Mutations in an antibody Fv directed at UPF0346 protein SaurJH9_1481

The target is UPF0346 protein SaurJH9_1481 from Staphylococcus aureus: MKNYSFYQFVMTVRGRHDDKGRLAEEIFDDLAFPKHDDDFNILSDYIETHGDFTLPMSVFDDLYEEYTEWLKF

The starting Fv, with each chain numbered sequentially, is: VH: EVQLVQSGAEVKKPGESLKISCKGSGYSFSKSYIGWVRQMPGKGLEWMGMIYPGLGHTRYSPSFQGQVTISADKSITTAYLQWSSLKASDTAMYYCARDSTETRIPIYAPWGQGTLVTVSS VL: DIVMTQTPLSSPVTLGQPASISCRSSQSLVRSDGVIFLSWLQQRPGQPPRLLIYKASTRASGVPDRFSGSGAGTDFTLKISRVEAEDVGVYYCMQVFKKPYTFGGGTKVEIK

Folding the sequences together gives this model.
Amino acid sequence: MKNYSFYQFVMTVRGRHDDKGRLAEEIFDDLAFPKHDDDFNILSDYIETHGDFTLPMSVFDDLYEEYTEWLKF
Amino acid sequence: EVQLVQSGAEVKKPGESLKISCKGSGYSFSKSYIGWVRQMPGKGLEWMGMIYPGLGHTRYSPSFQGQVTISADKSITTAYLQWSSLKASDTAMYYCARDSTETRIPIYAPWGQGTLVTVSS
Amino acid sequence: DIVMTQTPLSSPVTLGQPASISCRSSQSLVRSDGVIFLSWLQQRPGQPPRLLIYKASTRASGVPDRFSGSGAGTDFTLKISRVEAEDVGVYYCMQVFKKPYTFGGGTKVEIK
Repeated sequence: MKNYSFYQFVMTVRGRHDDKGRLAEEIFDDLAFPKHDDDFNILSDYIETHGDFTLPMSVFDDLYEEYTEWLKF
Repeated sequence: EVQLVQSGAEVKKPGESLKISCKGSGYSFSKSYIGWVRQMPGKGLEWMGMIYPGLGHTRYSPSFQGQVTISADKSITTAYLQWSSLKASDTAMYYCARDSTETRIPIYAPWGQGTLVTVSS
Repeated sequence: DIVMTQTPLSSPVTLGQPASISCRSSQSLVRSDGVIFLSWLQQRPGQPPRLLIYKASTRASGVPDRFSGSGAGTDFTLKISRVEAEDVGVYYCMQVFKKPYTFGGGTKVEIK
């Protein structure tokens, strides 16, 4: 319970007024999103191959980097 | 202009190590994947794997997992392909290619000029 | 792994005549929004591969309009409307939908 998931981190990003915030809303709106997978490759492949996501992959890559920094608290 | 420039041809013996390089310029190196592709003499293309230099994340084709190491040094905008112990069957042309993450579609362009690796007794 | 099957293996053509290259994937390359994860590469003799077409039908920058791509699902075609001497080489389809990315076996276009 103390290791926060990528999905949990994304929930803290919702509401931002930038592309990361928009991606966070797209992730939240996707009921099938793999909420329990934290692996970069699994999440990257999912977002790249699912058409409901509209942001460039660089937005996801930057968001994931932010997640890894956030975990260092 | 976006360019990928690879290190020069190599002639090696079985059992030797090797690290070949691919230097990118003209784009944000840390924000694009670099993929590695093998072409054995007279054969087609084989995807070996890729790296995201910004995070150092790698992905390998199952056929190459454990056979090579892909790495990058973003401070000098260079990706590497490395063998700890070469085999004669590693004789091939090796290409790097950029895979932009600025789109939602992998796009392999541009390609490096290739590095010929020859491994013979 | 997605298997890519290319035909023909060799396509000898007369200068100025059309060439057509077929590629078939073992799985659909179409994302749920309709985007197709198929690229075509050209490899001239002694040169690295060069991107011609991505998204099945979009020409890369600097690629002449005599090159066109089409297809859907699992069946794709690259056409060269009028073959020129500089078009000699090997053409590969490449799927970029699921890792590992895979290539067709190649089609050699040559002038007869």

All structures and changes in binding described here are computed predictions, not measurements.

Candidate 1 changes heavy-chain arginine 59 to leucine and heavy-chain glutamate 102 to phenylalanine, and the predicted consequence for binding is a loss. Arg59 originally rests against target Asn41 and forms a salt bridge with target Asp45, while Glu102 only grazes target Pro56 and Ser58. Leucine cannot keep that bridge, but the mutant has no reliable placement on the target, and neither mutation can be singled out.

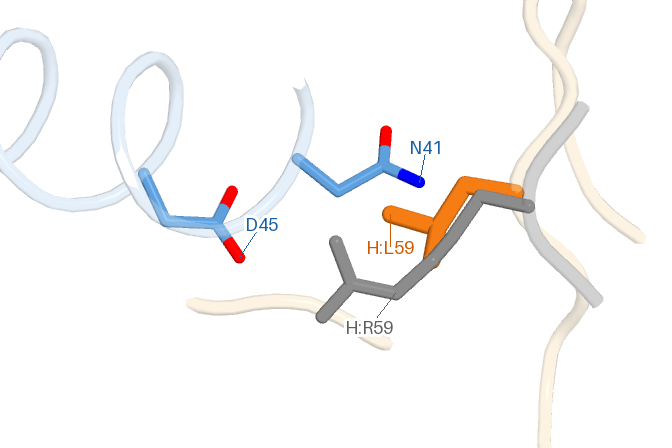
Heavy-chain arginine 59 (gray) to leucine (orange), with target Asn41 and Asp45 (blue). The close-ups each come from a single predicted structure, whose polar contacts are dashed; the text follows the consensus of the predictions, so the two can differ.

With heavy-chain glutamate 102 to phenylalanine alone, in candidate 2, predicted binding gets worse. Again no dependable complex emerges. The faint original contacts do not explain this, but the phenylalanine is enough to do harm, which leaves the cost of replacing heavy-chain Arg59 unknown. The starting design is retained.

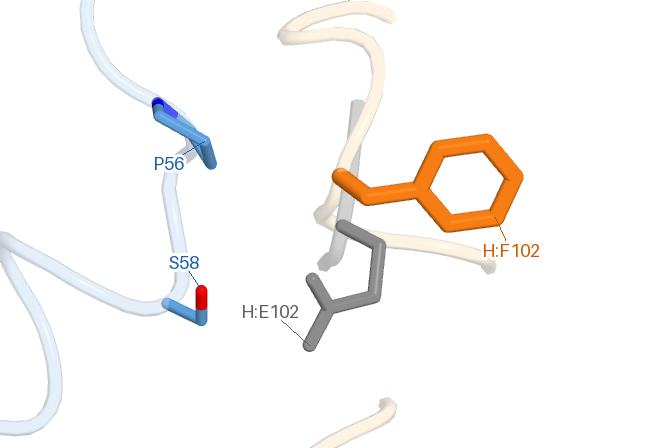
Heavy-chain glutamate 102 to phenylalanine, with target Pro56 and Ser58.

After heavy-chain tyrosine 52 to histidine and light-chain aspartate 33 to tyrosine, the modelled binding of candidate 3 deteriorates. Tyr52 in CDR-H2 lies against target Asp61, and Asp33 in CDR-L1 against target Gly51. The replacements cannot be located with confidence, nor their effects separated, and both are dropped.

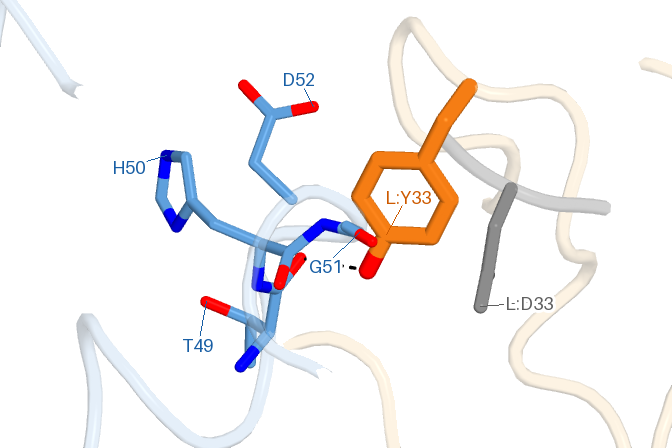
Light-chain aspartate 33 to tyrosine, with target Thr49, His50, Gly51 and Asp52.

Candidate 4, heavy-chain arginine 104 to isoleucine, makes little difference to predicted binding. This CDR-H3 arginine hydrogen-bonds to the target backbone at Ile47, His50 and Phe53 and lies along Phe53 to Leu55, whereas isoleucine only brushes Thr54 and Pro56. The Fv shifts: heavy-chain Tyr33 gains hydrogen bonds to the backbone of target Met57 and Ser58, while contacts with target Phe40, Asn41 and Asp62 are lost. The gains may offset the losses, and the mutation is not kept.

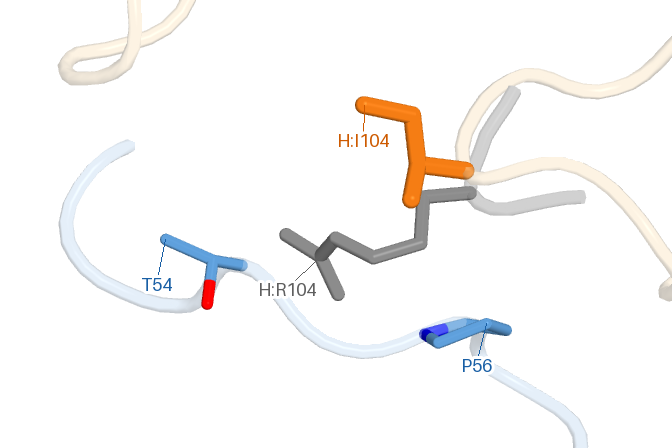
Heavy-chain arginine 104 to isoleucine, with the old binder overlaid on the new pose beside target Thr54 and Pro56.

When it comes to heavy-chain tyrosine 33 to arginine, in candidate 5, predicted binding gets better. The CDR-H1 tyrosine scarcely reaches target Phe40, Ser44 and Asp61. Arginine engages them all, leaning on Phe40, hydrogen-bonding to Ser44 and forming a salt bridge with Asp61. Its long stem and charged tip appear to suit a site where an aromatic ring adjoins an acid. This becomes the best design so far.

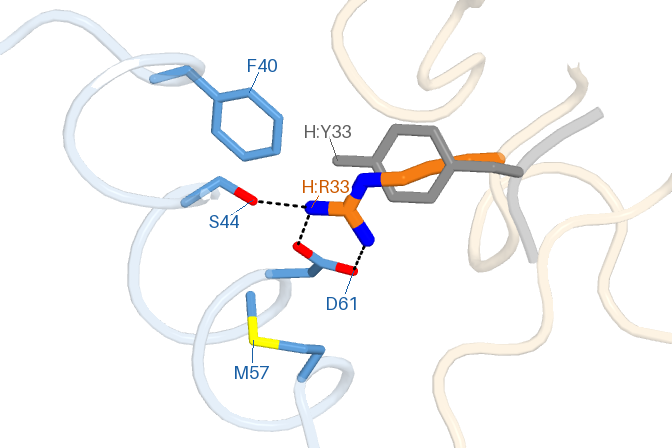
Heavy-chain tyrosine 33 to arginine, with target Phe40, Ser44, Met57 and Asp61.

Computed binding after heavy-chain aspartate 99 to arginine, in candidate 6, improves. The CDR-H3 aspartate places a negative charge close to target Glu48, whereas arginine pairs with that glutamate and also contacts target Met57. Turning repulsion into attraction is the likely reason, and the mutation is carried forward.

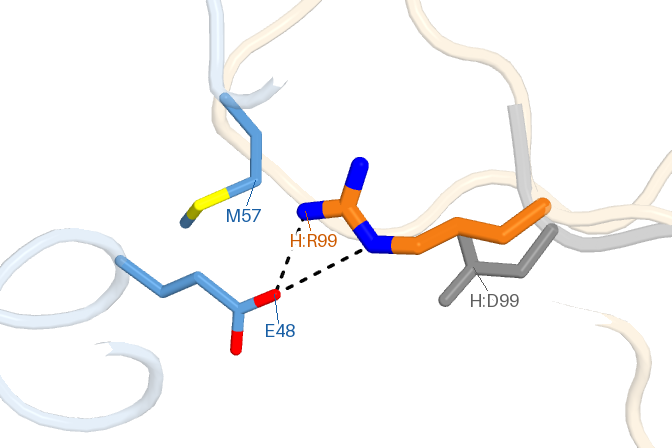
Heavy-chain aspartate 99 to arginine, with target Glu48 and Met57.

Candidate 7 combines heavy-chain tyrosine 52 to asparagine with heavy-chain arginine 99 to lysine, with no appreciable consequence for predicted binding. Asn52 still touches target Phe40 and hydrogen-bonds to target Asp61 in place of Glu65. Lys99 keeps the bridge to target Glu48 but not the Met57 contact, suggesting that charge matters most there, although the two mutations could be compensating for each other. Neither is adopted.

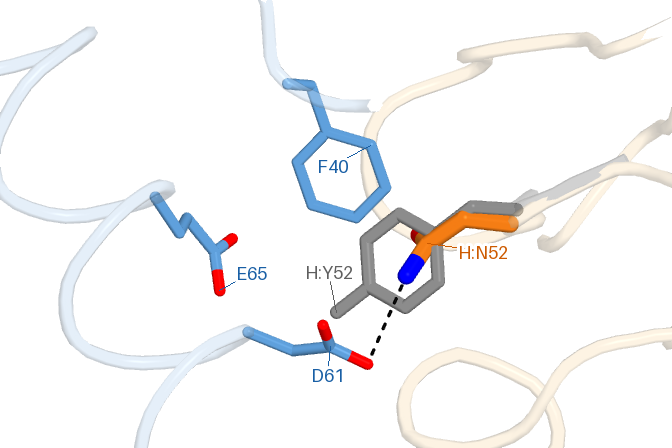
Heavy-chain tyrosine 52 to asparagine, with target Phe40, Asp61 and Glu65.

With light-chain lysine 99 to tryptophan, candidate 8 is expected to bind better. The CDR-L3 lysine forms salt bridges with target Asp45 and Glu48, while tryptophan merely skims Asp45, so the contacts do not account for the gain. This is now the best design so far.

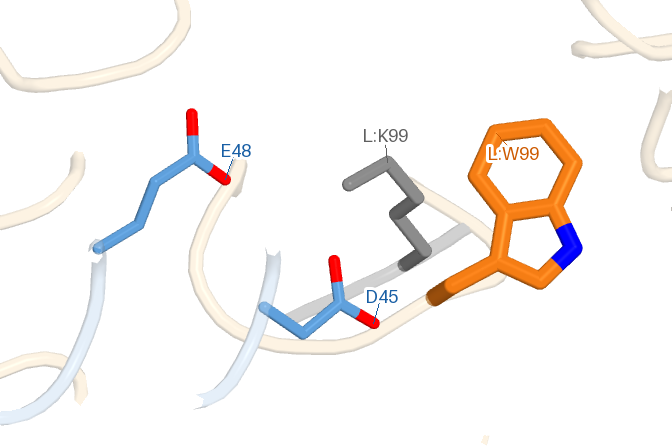
Light-chain lysine 99 to tryptophan, with target Asp45 and Glu48.

Modelled binding after light-chain arginine 31 to glycine, in candidate 9, remains comparable. The CDR-L1 arginine hydrogen-bonds to the backbone of target Glu48 and covers Thr49 to Gly51, while glycine retains only a marginal contact with Thr49. Heavy-chain Arg104 rearranges, and heavy-chain Thr101 gains a backbone hydrogen bond to target Ser58, which may compensate. The arginine stays.

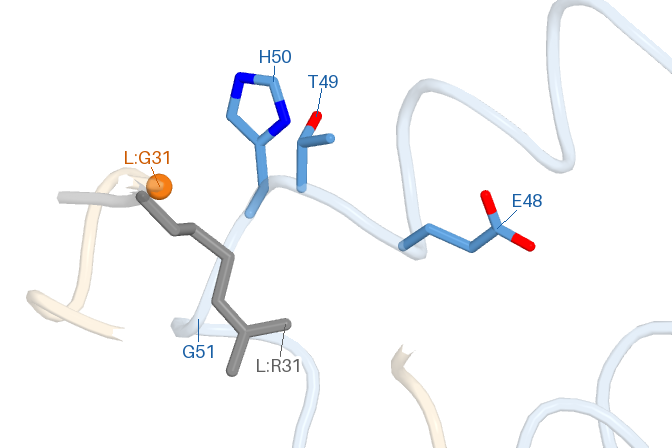
Light-chain arginine 31 to glycine, with target Glu48, Thr49, His50 and Gly51.

For candidate 10, light-chain aspartate 33 to asparagine, the predicted consequence is a large loss of binding. Both side chains sit against target Gly51, but light-chain Arg31 gives up its contacts with target Glu48, His50 and Gly51 and hydrogen-bonds to Thr49 instead. The aspartate's charge may help organize this loop. Since removing Arg31 is tolerated, however, its movement does not explain the size of the loss. The mutation is discarded.

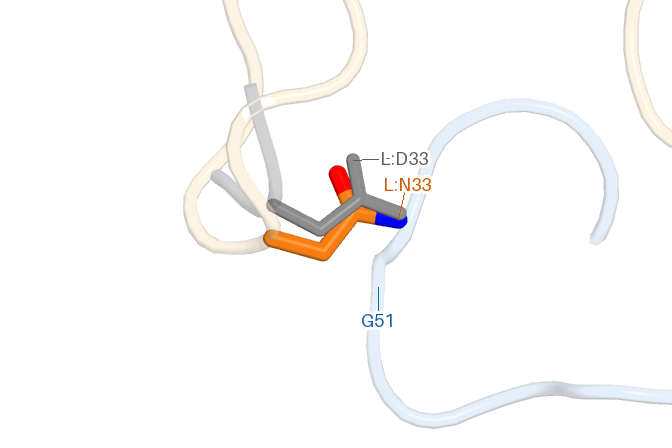
Light-chain aspartate 33 to asparagine, with target Gly51.

As for light-chain tyrosine 101 to lysine, in candidate 11, predicted binding stays about where it was. A glancing contact between CDR-L3 and target Glu48 becomes a salt bridge. That glutamate already pairs with heavy-chain Arg99, so another positive partner may add little, and the tyrosine is retained.

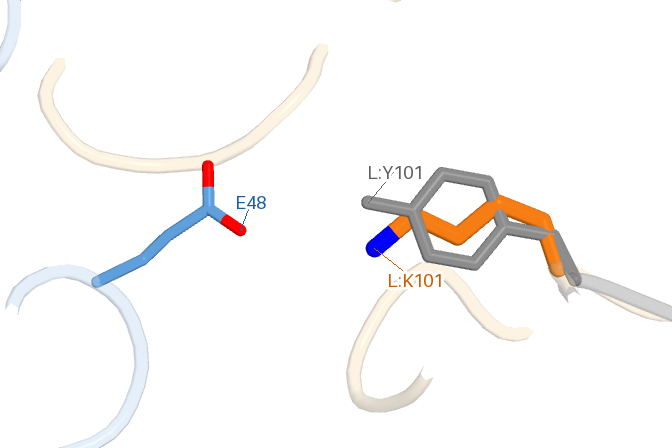
Light-chain tyrosine 101 to lysine, with target Glu48.

After heavy-chain arginine 99 to aspartate, the computed binding of candidate 12 deteriorates sharply. The reversion removes the salt bridge to target Glu48, and the Fv no longer adopts a well-defined position. This supports the inference that an acid here repels the glutamate, and Arg99 remains.

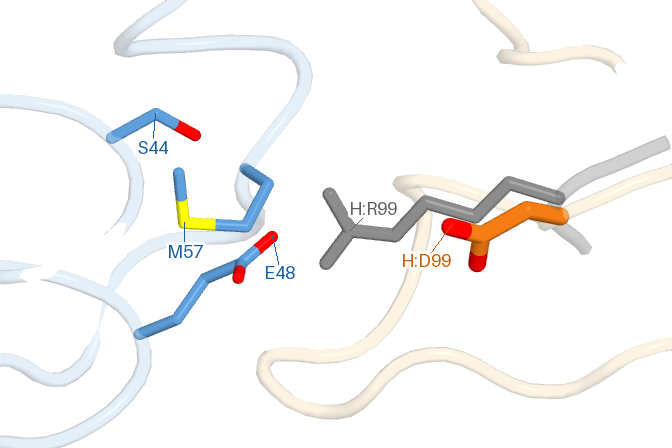
Heavy-chain arginine 99 to aspartate, with target Ser44, Glu48 and Met57.

Candidate 13, light-chain phenylalanine 97 to asparagine, brings no clear difference in predicted binding. The CDR-L3 ring rests on target Thr49, which asparagine hardly reaches, and heavy-chain contacts are both gained and lost. The ring seems dispensable, but the mutation is not taken forward.

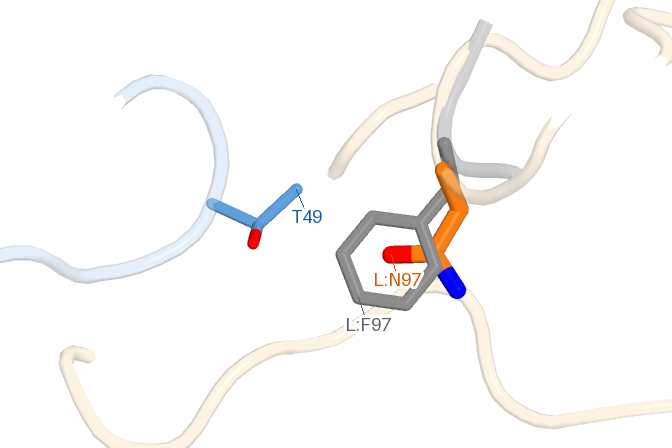
Light-chain phenylalanine 97 to asparagine, with target Thr49.

With heavy-chain arginine 104 to asparagine, in candidate 14, expected binding holds roughly steady. Hydrogen bonds to the target backbone at Ile47, His50 and Phe53 give way to bonds at Phe53, Leu55 and Met57, and heavy-chain Arg33 loses its bond to target Ser44. As with isoleucine, the interface seems able to find alternatives to the arginine's contacts. The best design so far is unchanged.

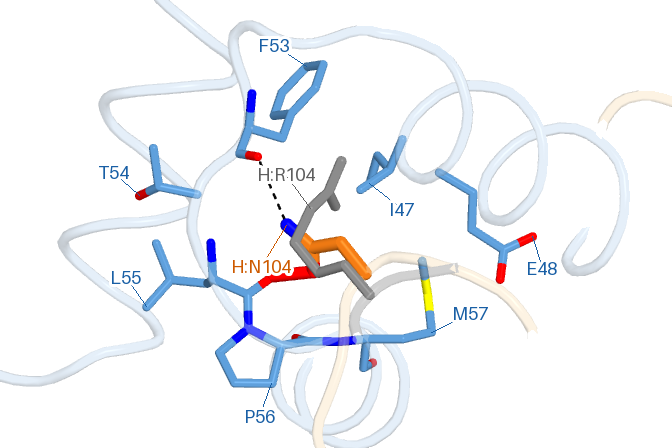
Heavy-chain arginine 104 to asparagine, with target Ile47, Glu48 and Phe53 to Met57.

Predicted binding after heavy-chain isoleucine 105 to aspartate and light-chain tryptophan 99 to lysine, in candidate 15, improves, and both are kept. Lys99 regains its bridge to target Asp45, while neither residue at position 105 makes a lasting target contact. Heavy-chain Thr101 gains backbone hydrogen bonds with target Met57 and Ser58, though heavy-chain Lys31 loses bridges to target Asp62 and Glu65. Only Asp105 separates this design from the lower-ranked candidate 6, so it appears to help indirectly, perhaps by shaping CDR-H3.

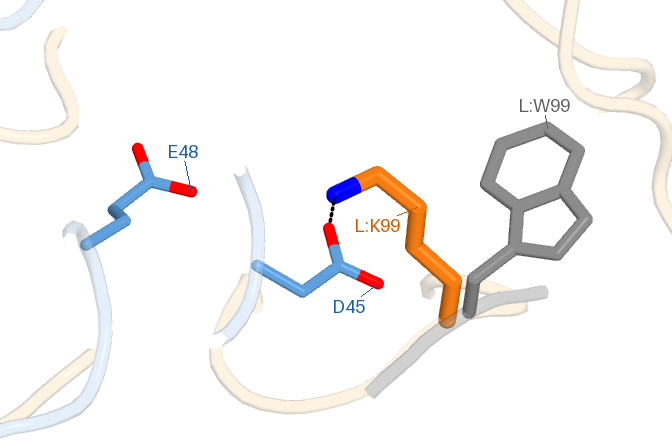
Light-chain tryptophan 99 to lysine, with target Asp45 and Glu48.

Candidate 15 is the best design overall and is predicted to bind far better than the start, with a confidently modelled interface. Its net changes are heavy-chain Arg33, Arg99 and Asp105: VH: EVQLVQSGAEVKKPGESLKISCKGSGYSFSKSRIGWVRQMPGKGLEWMGMIYPGLGHTRYSPSFQGQVTISADKSITTAYLQWSSLKASDTAMYYCARRSTETRDPIYAPWGQGTLVTVSS VL: DIVMTQTPLSSPVTLGQPASISCRSSQSLVRSDGVIFLSWLQQRPGQPPRLLIYKASTRASGVPDRFSGSGAGTDFTLKISRVEAEDVGVYYCMQVFKKPYTFGGGTKVEIK

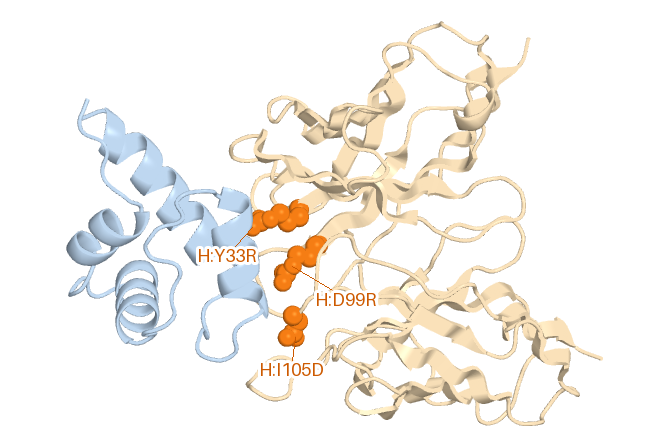
The final complex, with the target pale blue, the binder pale orange and side chains that differ from the start as orange spheres.

The predictions favor positive side chains aimed at the acids on the target's helices: arginine at heavy-chain 33 for Asp61 and nearby Phe40 and Ser44, and arginine, or possibly lysine, at heavy-chain 99 for Glu48. Around them, heavy-chain Tyr52, Leu55 and His57 offer aromatic or hydrophobic surface to target Phe40, Tyr64 and Glu65, heavy-chain Arg59 and light-chain Lys99 pair with target Asp45, and heavy-chain Thr101 bonds to the target backbone. Aspartate is favored at light-chain 33 and heavy-chain 105, although neither forms a salt bridge with the target.

Heavy-chain 104 and light-chain 31, 97 and 99 accept quite different side chains, and an extra salt bridge to target Glu48 brings no predicted benefit. The predictions argue against phenylalanine at heavy-chain 102 and, most strongly, against aspartate at heavy-chain 99 or loss of the negative charge at light-chain 33.